Mutating a nanobody against a bacterial DUF4258 protein

The target is a bacterial DUF4258 domain-containing protein.

Target sequence: MKSGMSREQVRSILRNPDLSTVAVLPKSPFFGPQESLVHFLKPGTSFEEWQYTDGGTIYLVWFCGAKEEPRESWRVVTKFSYPKGVVF

Starting nanobody, numbered sequentially rather than by an antibody scheme: QVQLQESGGGLVQAGGSLRLSCKASGITVSENWMTWYRQAPGKERELVALITLLGRTPTVDSVKGRFTISRDNVQNTVYLEMNNLKPEDTAVYYCNARDVREDKDYWGQGTQVTVSS

Here is the predicted structure of the unmutated complex.
Amino acid sequence: MKSGMSREQVRSILRNPDLSTVAVLPKSPFFGPQESLVHFLKPGTSFEEWQYTDGGTIYLVWFCGAKEEPRESWRVVTKFSYPKGVVF
Amino acid sequence: QVQLQESGGGLVQAGGSLRLSCKASGITVSENWMTWYRQAPGKERELVALITLLGRTPTVDSVKGRFTISRDNVQNTVYLEMNNLKPEDTAVYYCNARDVREDKDYWGQGTQVTVSS
Repeated sequence: MKSGMSREQVRSILRNPDLSTVAVLPKSPFFGPQESLVHFLKPGTSFEEWQYTDGGTIYLVWFCGAKEEPRESWRVVTKFSYPKGVVF
Repeated sequence: QVQLQESGGGLVQAGGSLRLSCKASGITVSENWMTWYRQAPGKERELVALITLLGRTPTVDSVKGRFTISRDNVQNTVYLEMNNLKPEDTAVYYCNARDVREDKDYWGQGTQVTVSS
């Protein structure tokens, strides 16, 4: 499992996310920025996604932890950004 | 050491076509996000095409389907096929690789594309 920033660390650097979603990584094939997670997570793994929009760019931060960990302890897996003009 | 080398730029008349290449070493193009950006003088760098980790090519509104990205996993090379070129496509074109495991971006040195009217 890749360790990274805590939720609190991300909030202090950025801000509260504009959107927060908990989702499950689907089986391939699928289509979207969440493809960034395929090297880190198995299909069926839960993750939390924070979304920010700034200056026409969408920023995504993904959190995950061990199965037994409370969500509050999850840490950044990776991040991705793309301009709004990219349609998945 | 990761290196990206763009080639294939040049001067072309409006309505013409070019194919750019990005040869990668030290990183595998089939395992990472590969992206083409462009930057015209006085403008911010702009994404114009990307190919996802799973090999998909999302639509990029700014080029309205005129640009096609592809990759050759054997040659470890990414291509940008540009069709129906317009003077506003004049820019330096950069290849980018996003290594999601190391949380790093790698950039080539760029290749100039000039579209005359």

All structures and binding outcomes here are computed predictions, not measurements.

Is glycine in place of the binder's Leu53 a mutation I'd regret ordering? This CDR2 leucine rests against the target's His39.

Result: Probably; predicted binding gets worse. No reliable binding pose emerges, perhaps because glycine removes the side chain and loosens the loop. The starting sequence remains the working design.

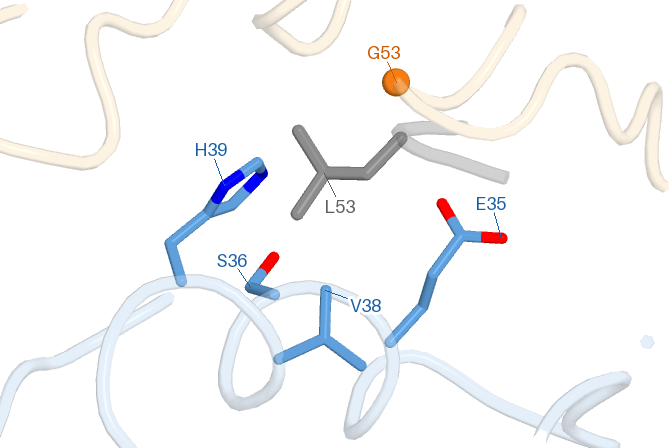
Glycine (orange) in place of the binder's Leu53 (gray), with target Glu35, Ser36, Val38 and His39 (blue). Only one of the repeated predictions is pictured each time, with dashes for its possible hydrogen bonds; the text counts only contacts that most of the models share.

Is binding gained or reduced with threonine in place of the binder's Pro58? This CDR2 proline touches a hydrophobic patch formed by target Phe31, Val86 and Phe88.

Result: Reduced, in the prediction. The nanobody's placement becomes uncertain, and a hydroxyl may suit these greasy neighbors poorly.

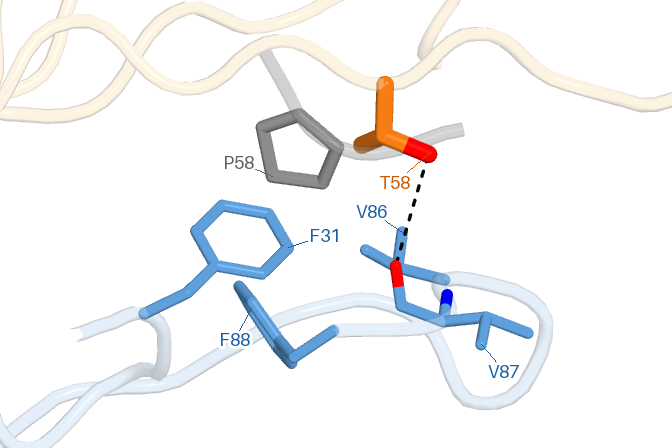
Threonine in place of binder Pro58, with target Phe31, Val86 and Phe88.

Is threonine in place of the binder's Leu53 deleterious to binding? The leucine lies against target His39.

Result: Yes, it is predicted to be deleterious. There is no dependable pose to inspect, but threonine may be too short and polar to stand in for leucine.

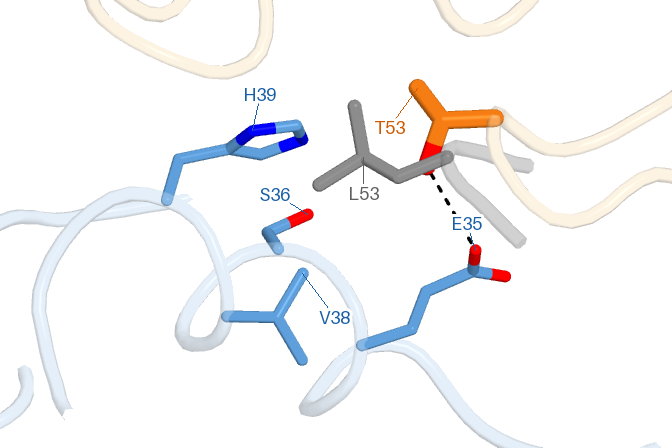
Threonine in place of binder Leu53, with target Glu35 and His39.

Would I regret ordering proline in place of the binder's Val100? This CDR3 valine contacts target Phe40.

Result: Probably; modelled binding worsens. The complex is uncertain, possibly because proline restricts the backbone and reshapes the loop.

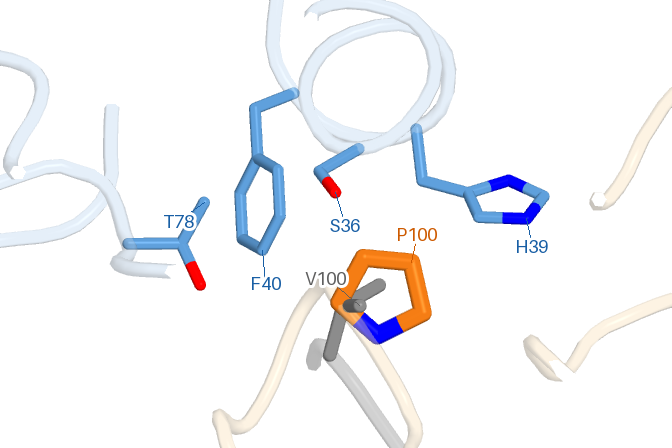
Proline in place of binder Val100, overlaid on the earlier pose, with target His39 and Phe40.

Is binding gained or reduced with phenylalanine in place of the binder's Pro58? The proline meets target Phe31, Val86 and Phe88.

Result: Neither; predicted binding is about unchanged, so proline stays. The new ring touches target Val86 and Val87 instead. Binder Trp33 gains contact with target Tyr82 but loses its hydrogen bond to target Ser36, and such trades may cancel out.

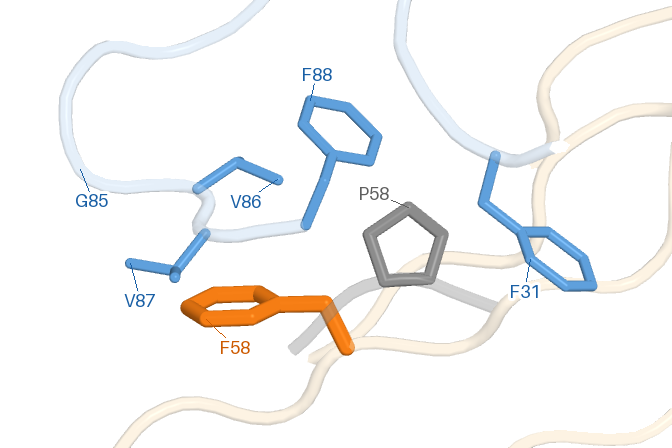
Phenylalanine in place of binder Pro58, with target Phe31, Val86, Val87 and Phe88.

Is isoleucine in place of the binder's Pro58 deleterious? Again, the proline's partners are target Phe31, Val86 and Phe88.

Result: No; it is predicted to be advantageous, and this becomes the working design. Isoleucine keeps those partners and probably fills the patch better. The backbone of binder Leu53 gains a hydrogen bond to target Glu35, although binder Thr59 and Asp61 lose their backbone bonds to target Val87 and Gly85.

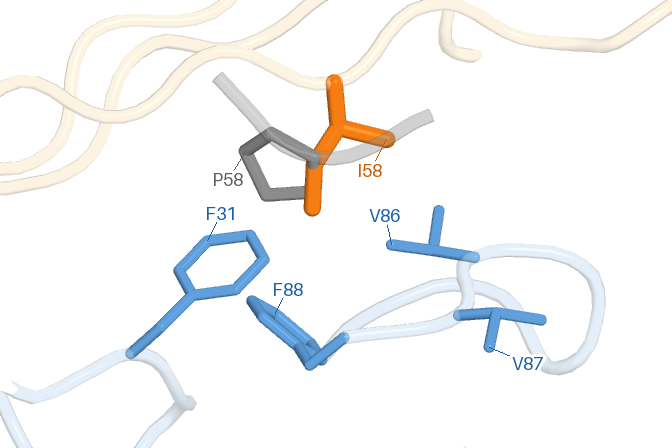
Isoleucine in place of binder Pro58, with target Phe31, Val86 and Phe88.

Is alanine in place of the binder's Leu54 something I'd regret ordering? This CDR2 leucine nestles against target Phe30 and Glu35, and its backbone hydrogen-bonds to that glutamate.

Result: Probably; predicted binding gets far worse. No trustworthy pose remains. Alanine could still offer the backbone bond, so the missing hydrophobic bulk is the likelier cause.

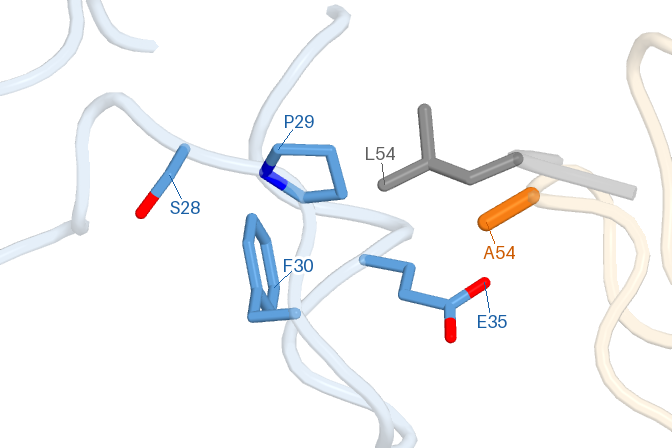
Alanine in place of binder Leu54, with target Pro29, Phe30 and Glu35.

Is binding gained or reduced with histidine in place of the binder's Leu53? In the working design, this leucine touches target Glu35 and hydrogen-bonds to it through the backbone.

Result: Greatly reduced, according to the model. The binding geometry is unresolved, and a flat, polar ring may be a poor substitute for leucine's branched hydrocarbon.

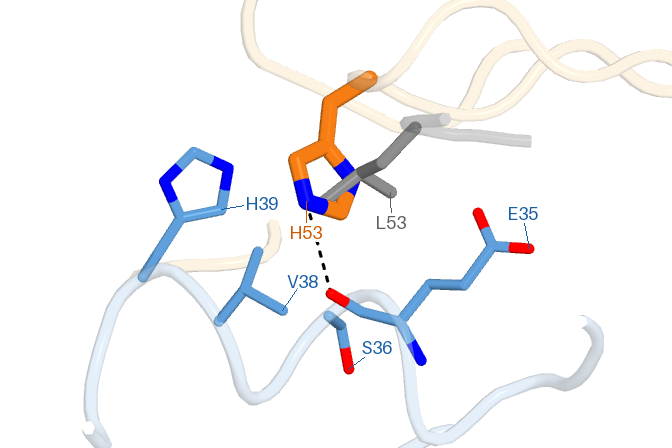
Histidine in place of binder Leu53, with target Glu35 and His39.

Is serine in place of the binder's Ile58 deleterious? The isoleucine sits against target Phe31, Val86 and Phe88.

Result: Yes, computed binding weakens. Serine hydrogen-bonds to the backbone of target Val87 but gives up the hydrophobic patch, and binder Leu53 loses its bond to target Glu35. The new bond apparently cannot cover those losses.

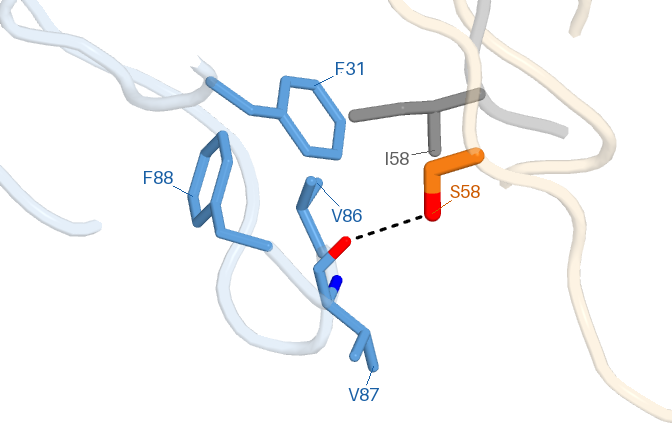
Serine in place of binder Ile58, with target Phe31, Val86, Val87 and Phe88.

Would I regret ordering serine in place of the binder's Arg101? This CDR3 arginine lies along target His39 and hydrogen-bonds to it.

Result: Probably; binding is expected to worsen. Serine only grazes target Phe40, and binder Glu31 in CDR1 loses its backbone bond to target His39. Serine seems too short to reach the histidine.

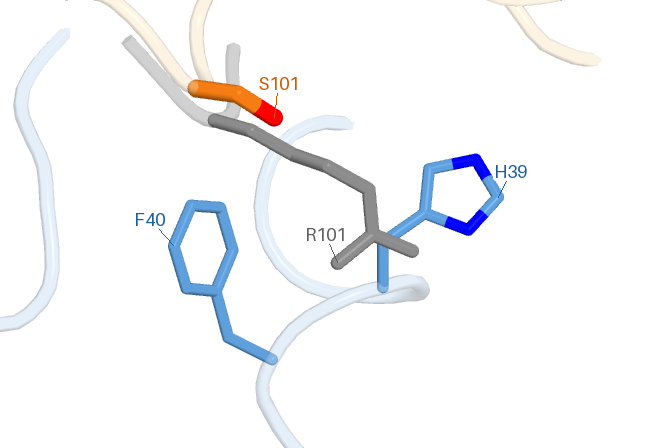
Serine in place of binder Arg101, with target His39 and Phe40.

Is binding gained or reduced with methionine in place of the binder's Leu53? The leucine meets target Glu35 through packing and a backbone hydrogen bond.

Result: Sharply reduced in the prediction, with no convincing pose. Methionine is also hydrophobic, which suggests that leucine's particular shape matters.

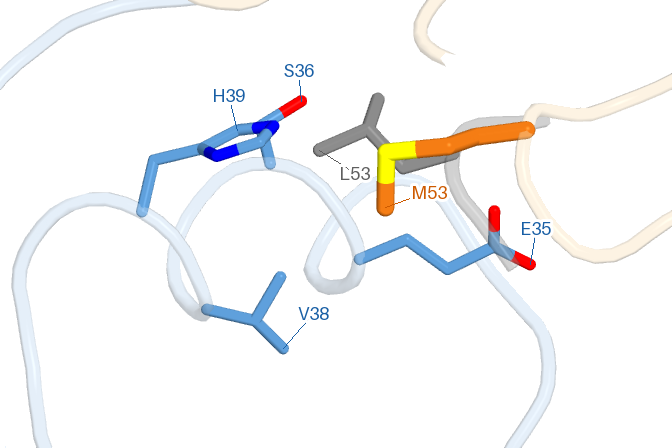
Methionine in place of binder Leu53, with target Glu35 and His39.

Is glycine in place of the binder's Arg56 deleterious? This CDR2 arginine leans on target Phe31.

Result: No; the model finds it advantageous, and it joins Ile58 in the working design. Glycine only brushes target Phe31, so the contacts don't explain the gain. It may let the loop turn more comfortably.

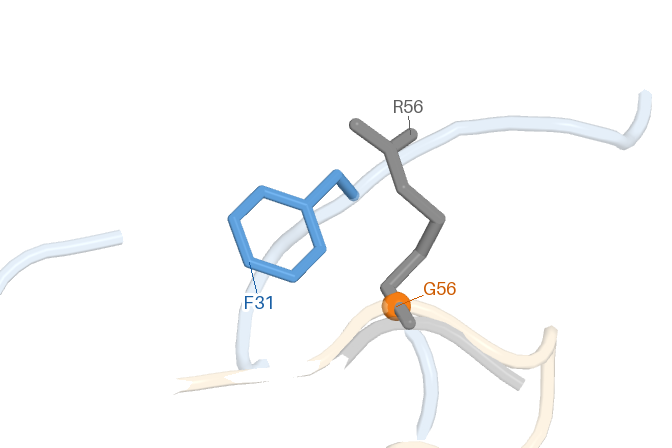
Glycine in place of binder Arg56, with target Phe31.

Is serine in place of the binder's Thr52 a mutation I'd regret ordering? This CDR2 threonine touches target Phe31 and Glu35 and hydrogen-bonds to the latter.

Result: No, it improves predicted binding and enters the working design. Serine keeps the hydrogen bond and the contact with target Phe31, while binder Leu53 and Val100 gain contact with target His39. Dropping a methyl group may let the loops settle closer.

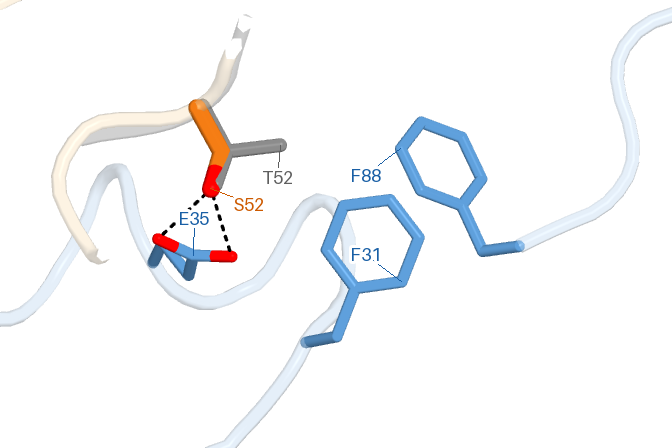
Serine in place of binder Thr52, with target Phe31, Glu35 and Phe88.

Is binding gained or reduced with tryptophan in place of the binder's Arg98? This CDR3 arginine touches target Phe80 and hydrogen-bonds to the backbone of target Lys79, close to that lysine's positive charge.

Result: Predicted binding is greatly reduced, and the nanobody cannot be placed reliably. Adding a bulky ring and presumably losing the hydrogen bond may outweigh any relief from charge repulsion.

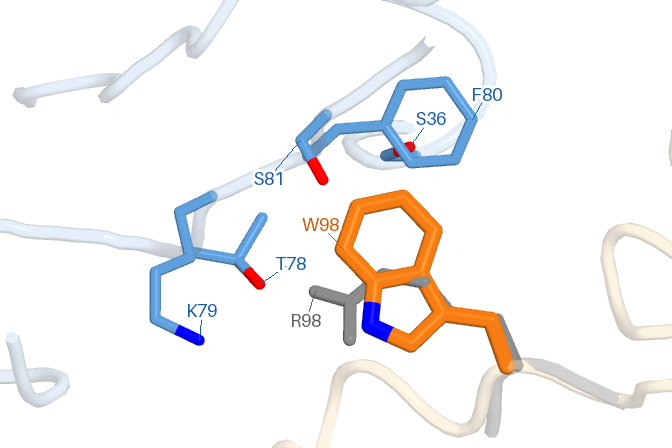
Tryptophan in place of binder Arg98, overlaid on the earlier pose, with target Lys79 and Phe80.

Is phenylalanine in place of the binder's Leu53 deleterious? The leucine now touches target His39, with its backbone bonded to target Glu35.

Result: Yes, severely so in the model. Phenylalanine keeps that bond and spreads across target Glu35, Ser36, Val38 and His39. However, binder Leu47, Leu54 and Val100 lose contact with target Val86, Ser28 and His39, respectively. The ring may nudge the wider interface out of position.

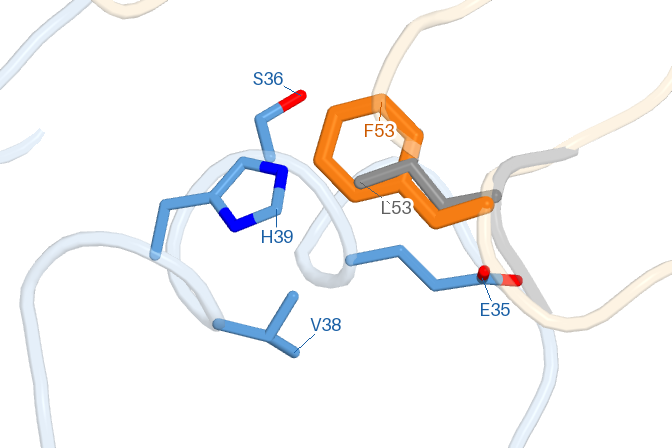
Phenylalanine in place of binder Leu53, with target Glu35, Ser36, Val38 and His39.

Would I regret ordering tyrosine in place of the binder's Gly56? The glycine makes only glancing contact with target Phe31.

Result: Probably; computed binding gets much worse. Tyrosine reaches target Pro29, Phe30 and Phe31, but binder Leu53 and Val100 both let go of target His39. Bulk here may shift the loop at its neighbors' expense.

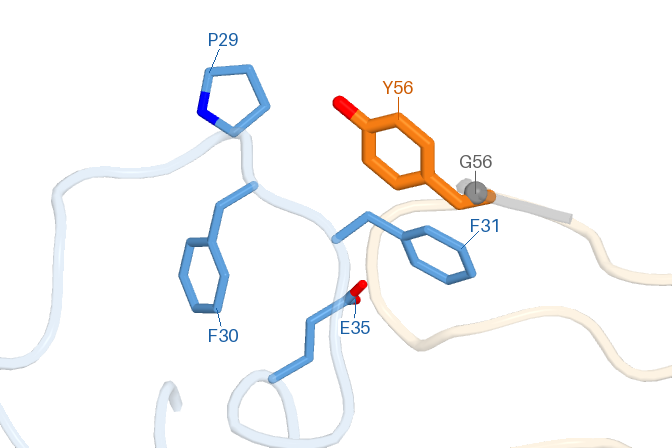
Tyrosine in place of binder Gly56, with target Pro29, Phe30 and Phe31.

The best design overall has serine in place of Thr52, glycine in place of Arg56 and isoleucine in place of Pro58, all in the binder's CDR2. It is predicted to bind far better than the starting nanobody, and its interface is modelled with confidence.

Final sequence: QVQLQESGGGLVQAGGSLRLSCKASGITVSENWMTWYRQAPGKERELVALISLLGGTITVDSVKGRFTISRDNVQNTVYLEMNNLKPEDTAVYYCNARDVREDKDYWGQGTQVTVSS

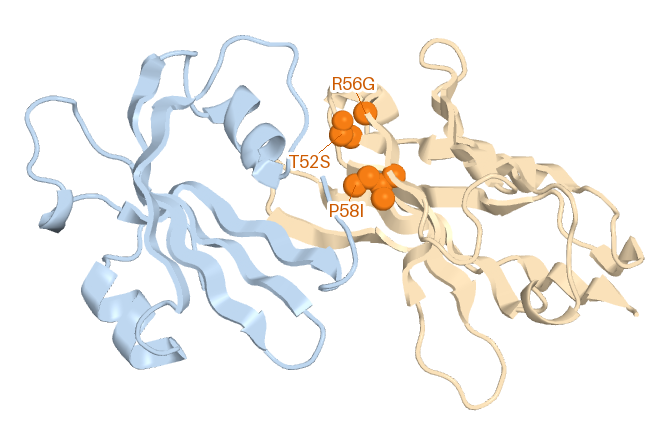
The final complex, with the target pale blue, the binder pale orange and the mutated side chains as orange spheres.

Against this target, the predictions favor a closely fitted CDR2. That means isoleucine at binder position 58 for target Phe31, Val86 and Phe88, a small hydroxyl at 52 for target Glu35, and glycine at 56. They also favor leucines at 53 and 54, whose backbones bond to target Glu35 while their side chains meet target His39 and Phe30, respectively.

In CDR3, they favor keeping Arg98 for the backbone of target Lys79, and Val100 and Arg101 beside target His39. Binder Glu31, Trp33, Leu47 and Asp103 also line the modelled interface, the last forming a salt bridge with target Lys79, but none was varied.

The predictions argue against small polar residues at binder position 58, shortened side chains at 54 or 101, proline at 100, and the aromatic rings tried at 53, 56 and 98. Extra contact at one position can come with weaker predicted binding when the rest of the interface gives ground.